# Mutating a minibinder against a DjlA domain protein

The target was the co-chaperone DjlA N-terminal domain-containing protein from Alphaproteobacteria.

Target sequence: MFDRILDLLMPGDAPRAAMEVPVAVAALLVEAARMDDRFDPAERTAIRRLLGQRFDLDAAAIDRLIDAAERAVEGSSALYRFTRVVAERFDPAARISMIEMLWEVAYADGVLDPEEDALIRRIAGLIFVEDHERGAARRRVLARLGQGPGHEPEAGQRPGQGSKRGPWG

Starting binder: SKLEEVKEIVKETKPEELAEFAPELSWLFMIYIKLNGANEKVDKAFNNFYYSVYAGDPEESIEFLLELVEALIELEEEEEEAQ

Here is the predicted structure of the unmutated complex.
Amino acid sequence: MFDRILDLLMPGDAPRAAMEVPVAVAALLVEAARMDDRFDPAERTAIRRLLGQRFDLDAAAIDRLIDAAERAVEGSSALYRFTRVVAERFDPAARISMIEMLWEVAYADGVLDPEEDALIRRIAGLIFVEDHERGAARRRVLARLGQGPGHEPEAGQRPGQGSKRGPWG
Amino acid sequence: SKLEEVKEIVKETKPEELAEFAPELSWLFMIYIKLNGANEKVDKAFNNFYYSVYAGDPEESIEFLLELVEALIELEEEEEEAQ
């Protein structure tokens, strides 16, 4: 049923990317935030900020995206499904930026849980980010967090290549 | 139209099948609206559908989804008449 509706309403690559990419990114961030059964306000605020930096969505749309992602990650194949979207639609630089976003969520309250570290390693493997790239991404995130909470990147610091709106359509 | 085909698919869907993918449907229609535009009727219908998805009433969700699709069909017709 859903695939039939998707094929009718989102024909072509750009509209399908606009539907799939934000859900996949949001779902992976929510999965990292909920790994230890804690989804606190600091993690939700970090996810909201990261999604707002990547996608042309207003605040209400971002909150609805997070709600959809929370429900979508309850599925038994969620991790594999959403990493597949990232692996297929992101270029290598954008995949590394996805890993940076995961580290930012994991460090949102200043404490890295071993289960969150294991999840990020698993996601990196599924989206073809090498160990040295994952480690470098972690170091960049920690350096940025040392500058203070709520620091937002400049427009030219967005992940991915091409337009400032990114591949998410 | 493609929206008329969607309307027929929704009509044939059992409430429990809708519940399985209702979150993805709510996101899909939000993106569709962002790409194609909305009016007050579409926005109200979308909000009703959205809240029904998370309130856990599958039969109400089908009704609101049909109202949303119908509102989108009406908007599409209005835009065609204006061209």

Every structure and outcome here was computed, and none rests on a binding measurement.

## Val10Lys, Leu28Tyr, Asn47Asp, Tyr50Lys

The starting binder, the first template, received lysine in place of Val10, tyrosine in place of Leu28, aspartate in place of Asn47 and lysine in place of Tyr50. Val10 had grazed target Ile5, while Leu28 sat among the target's Phe2, Ile5, Leu6, Leu9, Met10 and Met19. Asn47 and Tyr50 had hydrogen-bonded to target Arg64 and Asp67, respectively.

Predicted affinity fell sharply, and no reliable complex emerged. A larger, more polar residue may have fitted the greasy pocket around Leu28 poorly, though any of the mutations could have contributed.

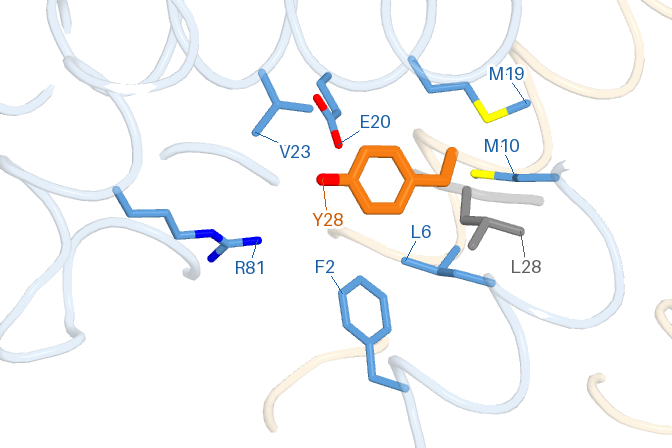
Tyrosine (orange) in place of Leu28 (gray), with target residues including Phe2, Leu6, Met10 and Met19 in blue. In every panel, a dashed line is a polar contact in that particular model; a bond that most other predictions lack is treated as absent in the text.

## Phe21Tyr, Pro23Phe, Met30Leu, Asn47Asp

This variant carried tyrosine in place of Phe21, phenylalanine in place of Pro23, leucine in place of Met30 and aspartate in place of Asn47. On the target, Phe21 had touched Met1 and Phe2, Pro23 had met Arg71, Met30 had lain against Ala61 and Arg64, and Asn47 had hydrogen-bonded to Arg64.

Predicted affinity rose, making this the template. Phe23 spread across target Asp67, Ala68 and Arg71, and Asp47 formed a salt bridge with target Arg64. Tyr21 retained target Phe2, and Leu30 kept the methionine's partners. Broader packing and charge pairing both plausibly helped.

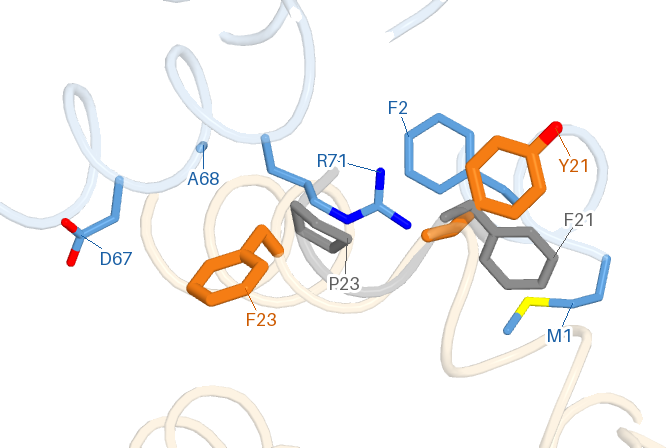
Phenylalanine in place of Pro23 and tyrosine in place of Phe21, with target Met1, Phe2, Asp67, Ala68 and Arg71.

## Trp27Thr

Next came threonine in place of Trp27, which had hydrogen-bonded to the backbone of target Met19 and nestled among the target's Met19, Pro22, Val23, Leu57 and Leu65.

The mutation was predicted to diminish binding greatly, and the binder could not be placed with confidence. Threonine was probably too short to fill the indole's pocket or reach that backbone.

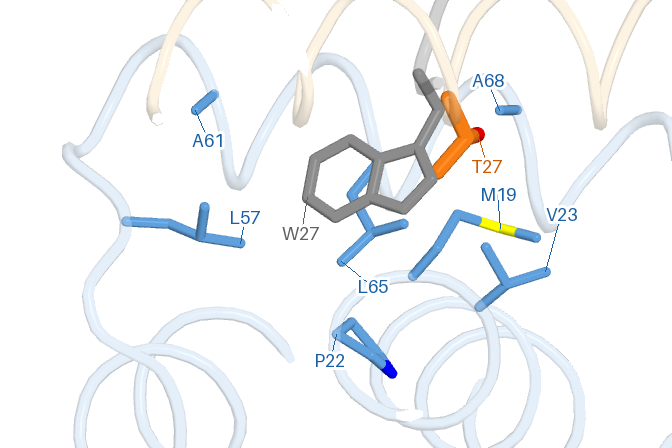
Threonine in place of Trp27, amid target Met19, Pro22, Val23, Leu57 and Leu65.

## Ser26Asp

Aspartate went in place of Ser26, which had no lasting contact with the target.

This was predicted to boost binding and was carried forward. Asp26 paired with target Arg64, likely the source of the gain. Nearby, binder Asp47 lost its bridge to that arginine, and the hydrogen bond to target Asp67 passed from binder Tyr50 to Tyr54.

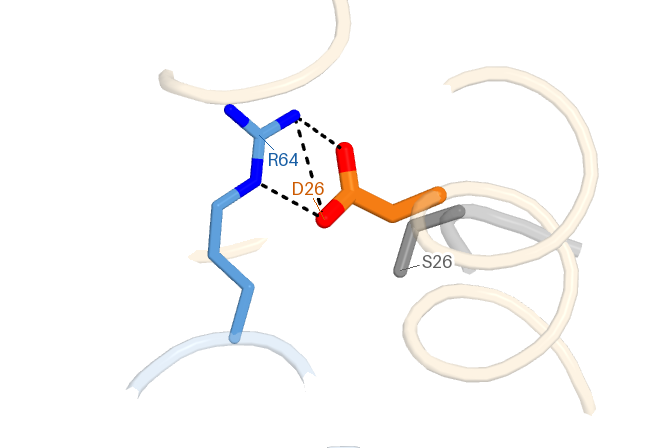
Aspartate in place of Ser26, beside target Arg64.

## Leu18Met, Phe46Leu

The binder received methionine in place of Leu18, which had rested on target Met1, and leucine in place of Phe46, which had leaned on target Arg64.

Predicted affinity rose, and both mutations joined the template. Met18 only brushed its partner, while Leu46 stayed against the arginine. Binder Asp47 and Tyr50 regained their bonds to target Arg64 and Asp67, although Tyr54 lost its own. Perhaps the smaller leucine gave this polar network room to settle.

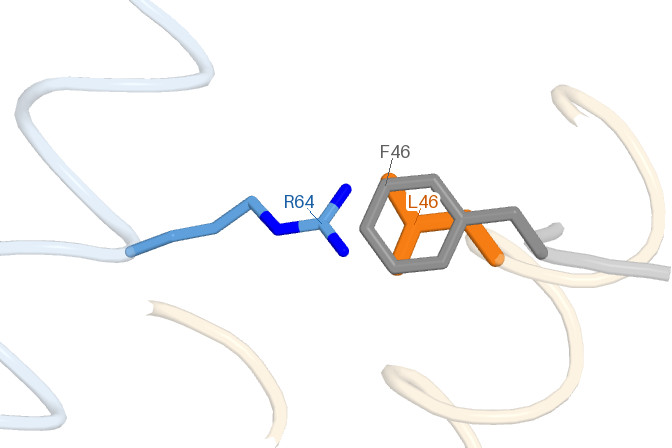
Leucine in place of Phe46, beside target Arg64.

## Glu5Arg, Tyr21His

Here the mutations were arginine in place of Glu5 and histidine in place of Tyr21. The old residues had touched target Leu8 and Phe2, respectively.

Predicted affinity held about level, so the template stayed. Both contacts survived, suggesting that neither depended on the exact side chain.

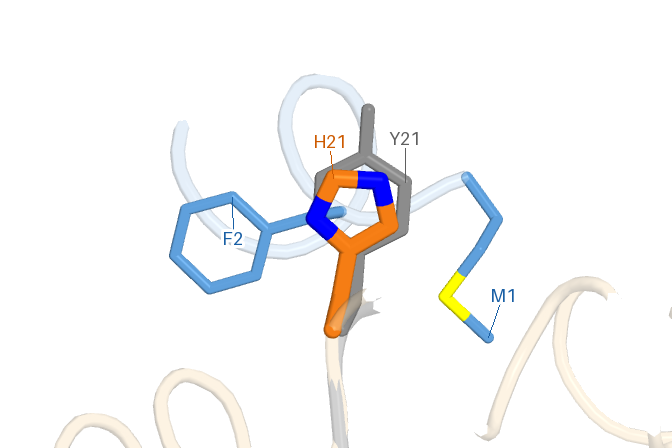
Histidine in place of Tyr21, near target Met1 and Phe2.

## Tyr21Ile, Phe23Arg, Asp26Tyr, Leu46Trp

This variant combined isoleucine in place of Tyr21, arginine in place of Phe23, tyrosine in place of Asp26 and tryptophan in place of Leu46. Tyr21 had touched target Phe2, and Phe23 had covered target Asp67, Ala68 and Arg71. The other two had engaged target Arg64.

A steep fall in predicted affinity followed, with no trustworthy binding mode. Removing an acid and adding positive charge and bulk near the target's arginines could all have hurt.

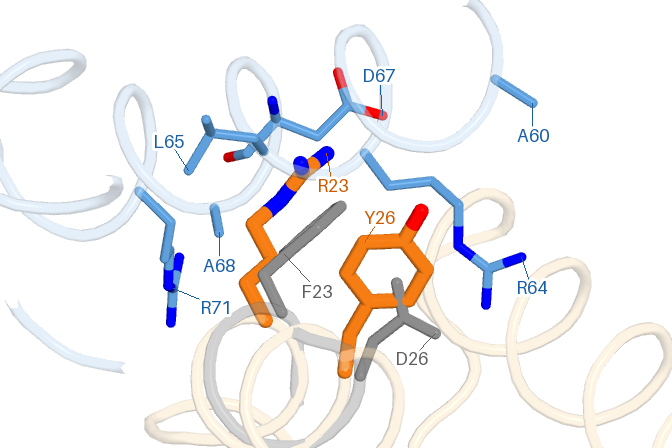
Arginine in place of Phe23 and tyrosine in place of Asp26, overlaid on the template's pose near target Arg64, Asp67, Ala68 and Arg71.

## Met18Leu

Leucine in place of Met18, which had skimmed target Met1, restored the starting residue.

Predicted binding was essentially unchanged, and the template kept methionine. Leucine made equally marginal contact, so the earlier paired gain probably came from binder Leu46.

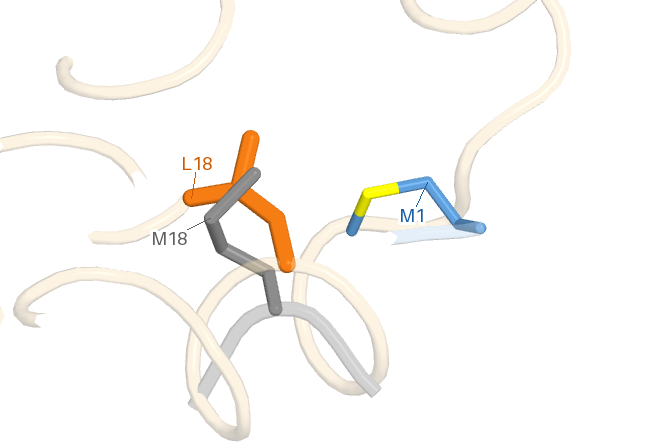
Leucine in place of Met18, near target Met1.

## Asn39Ser

Serine was tried in place of Asn39, a binder loop residue without a steady target partner.

Predicted affinity hardly moved, and the mutation was not kept. Serine found no partner either, which likely explained the indifference.

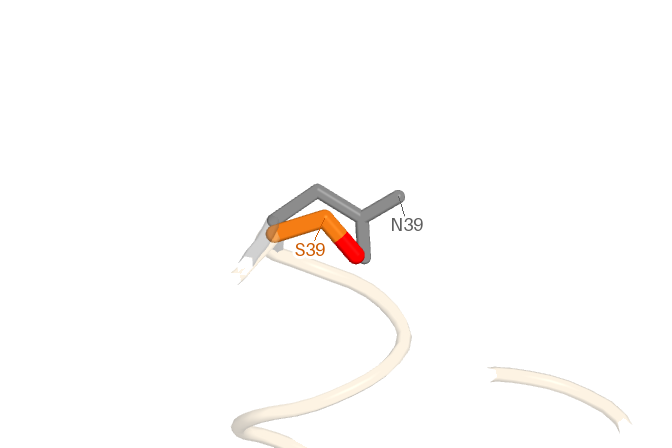
Serine in place of Asn39, with no target residue near enough to draw.

## Leu28Lys, Leu46Arg

The binder took lysine in place of Leu28 and arginine in place of Leu46. The former leucine had contacted target Phe2, Ile5, Leu6, Leu9 and Met10, and the latter target Arg64.

Together they were predicted to diminish binding severely, leaving the binder's position uncertain. Burying a charge among hydrophobic residues and setting arginine beside arginine were both plausible costs.

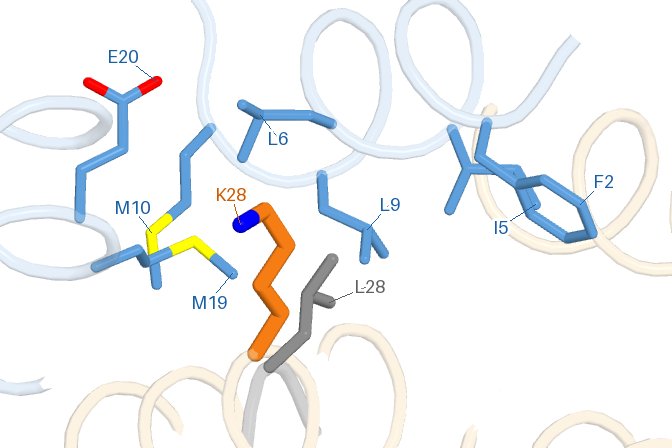
Lysine in place of Leu28, among target Phe2, Ile5, Leu6, Leu9 and Met10.

## Lys2Arg, Met18Leu, Lys34Arg, Tyr54Lys

This variant had arginine in place of both Lys2 and Lys34, leucine in place of Met18 and lysine in place of Tyr54. Lys34 had held target Asp56 through a salt bridge and a hydrogen bond to its backbone. The others had made glancing contacts: Lys2 with target Leu8 and Pro11, Met18 with target Met1, and Tyr54 with target Asp67.

Predicted affinity rose, and the variant became the template. Arg2 settled against target Leu8, Arg34 kept only the backbone bond, and Leu18 and Lys54 remained peripheral. These contacts did not clearly explain the gain.

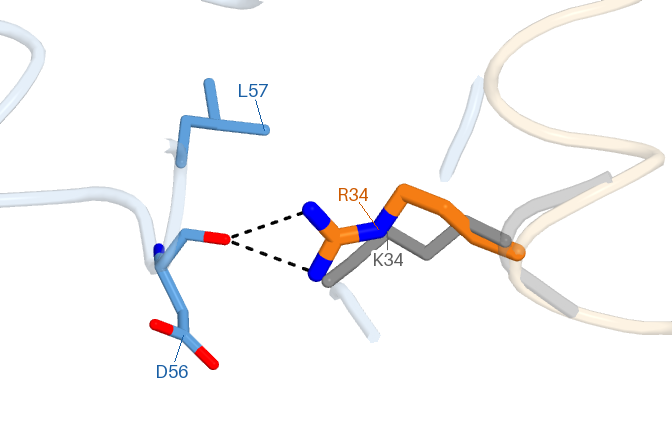
Arginine in place of Lys34, beside target Asp56 and Leu57.

## Arg2Lys

Lysine returned in place of Arg2, which had lain against target Leu8.

With predicted affinity about the same, the template stood. Lysine barely reached that leucine, so arginine's closer packing apparently mattered little.

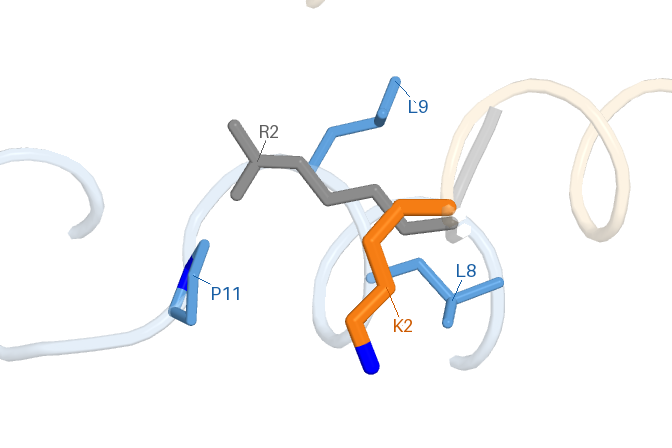
Lysine in place of Arg2, near target Leu8, Leu9 and Pro11.

## Tyr21Phe, Leu30Tyr, Arg34Lys, Val69Thr

The mutations were phenylalanine in place of Tyr21, tyrosine in place of Leu30, lysine in place of Arg34 and threonine in place of Val69. Tyr21 had touched target Met1 and Phe2, Leu30 target Ala61 and Arg64, and Arg34 the backbone of target Asp56. Val69 had no regular partner.

No appreciable change in binding was predicted, and none was adopted. Phe21 kept target Phe2 and Tyr30 kept target Ala61, while Lys34 and Thr69 made no stable contact. The backbone bond seemed dispensable, although new packing between binder Trp27 and target Arg64 may have compensated.

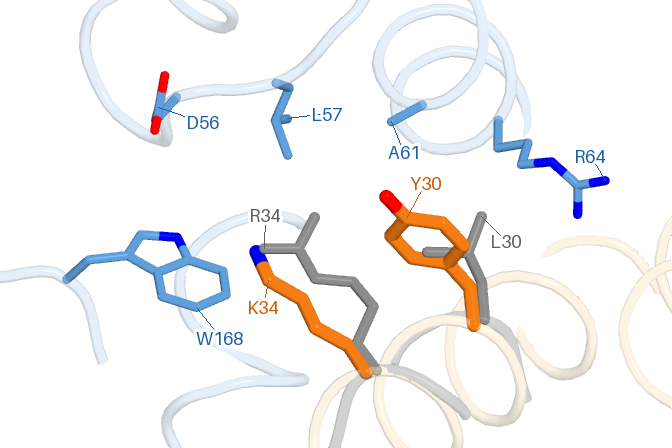
Tyrosine in place of Leu30 and lysine in place of Arg34, with target Asp56, Leu57, Ala61 and Arg64.

## Leu28Tyr, Asp47Trp

Tyrosine in place of Leu28 accompanied tryptophan in place of Asp47. The leucine had sat among target Phe2, Ile5, Leu6, Met10 and Met19, and the aspartate had paired with target Arg64.

Predicted affinity fell. Tyr28 lacked the contacts with target Ile5 and Met10, Trp47 found no steady partner, and binder Val6 slipped off target Ile5 and Leu9. Disturbed packing and the missing charge pair probably outweighed a new salt bridge from binder Glu5 to target Arg4.

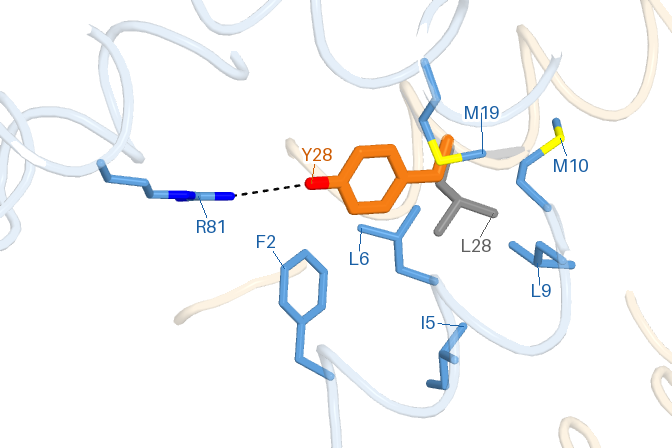
Tyrosine in place of Leu28, amid target Phe2, Ile5, Leu6, Met10 and Met19.

## Arg2Ile, Val6Ala, Asp26Leu, Tyr50Ile

This variant put isoleucine in place of both Arg2 and Tyr50, alanine in place of Val6 and leucine in place of Asp26. Arg2 had touched target Leu8, and Val6 target Ile5, Leu8 and Leu9. Asp26 and Tyr50 had both engaged target Arg64, the tyrosine also bonding to target Asp67.

The set was predicted to diminish binding substantially. Ile2 shifted to target Leu9, Ala6 made only faint contact, Leu26 could form no salt bridge, and Ile50 kept the packing without the hydrogen bond. Losses on both target patches likely added up, despite some new contacts elsewhere.

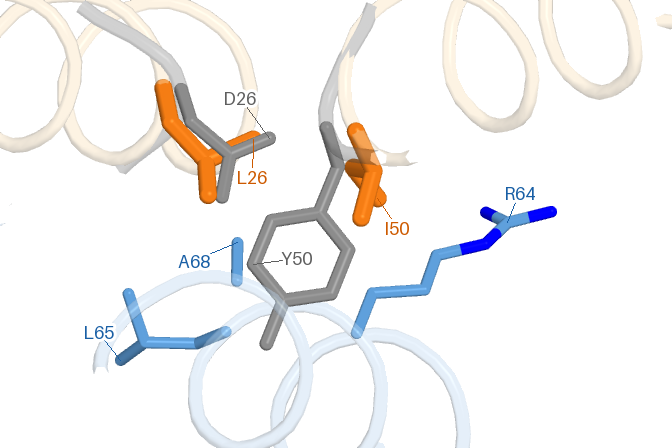
Isoleucine in place of Tyr50 and leucine in place of Asp26, with the template overlaid on the new pose near target Arg64, Leu65 and Ala68.

## Leu18Val, Ala19Glu, Phe29Tyr, Leu30Phe

The binder's second helix received valine in place of Leu18, glutamate in place of Ala19, tyrosine in place of Phe29 and phenylalanine in place of Leu30. The first two had grazed target Met1 and Arg71, respectively. Phe29 had rested on target Leu9, and Leu30 on target Ala61 and Arg64.

Predicted affinity fell a long way, and without a dependable model of the complex, the cause remained unclear. Ring size at binder position 30 seemed an insufficient explanation, since a variant with tyrosine there had been tolerated.

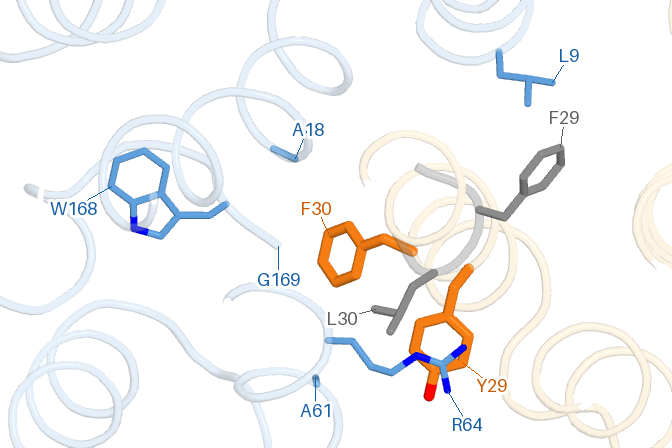
Phenylalanine in place of Leu30 and tyrosine in place of Phe29, overlaid on the template's pose near target Leu9, Ala18, Ala61 and Arg64.

## Leu46Val, Tyr50Asp

Valine went in place of Leu46, which had brushed target Arg64, and aspartate in place of Tyr50, which had lain against that arginine while hydrogen-bonding to target Asp67.

The fall in predicted affinity was large. Val46 remained marginal, and Asp50 bridged to the arginine, but binder Asp26 lost its bridge and binder Lys54 came close to the arginine's like charge. Binder Leu28 also lost target Ile5 and Met19. The extra acid may have competed with a better existing arrangement.

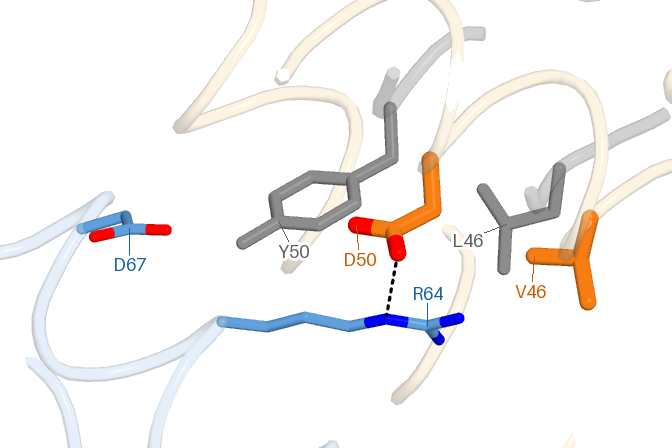
Aspartate in place of Tyr50 and valine in place of Leu46, beside target Arg64 and Asp67.

## The final design and what the predictions favored

The best design was the template that introduced Arg2, Arg34 and Lys54 and restored Leu18. Its predicted affinity was far above the starting binder's, and its interface was modelled with confidence.

Final binder: SRLEEVKEIVKETKPEELAEYAFELDWLFLIYIRLNGANEKVDKALDNFYYSVKAGDPEESIEFLLELVEALIELEEEEEEAQ

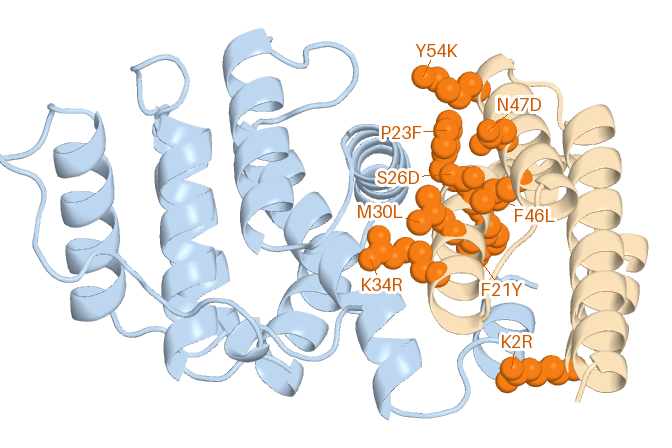
The final complex, with the target pale blue, the binder pale orange and side chains differing from the start as orange spheres.

The predictions favored a hydrophobic center on the binder's second helix. Trp27 supplied a large ring and a hydrogen bond to the backbone of target Met19. Leu28, flanked by binder Val6, Ile9, Leu25 and Phe29, covered the target's nonpolar N-terminal helix.

Around target Arg64, they favored acids at binder positions 26 and 47 and leucine at 46, with Phe23 and Tyr50 reaching target Asp67. Of these, Asp26 had the clearest individual support. Binder positions 2, 5, 18, 21, 34 and 39 tolerated some substitution.

The predictions argued against shrinking Trp27 and, from combined mutations only, against polar or charged residues at 28, giving up either acid, replacing Tyr50, or adding positive charge beside target Arg64.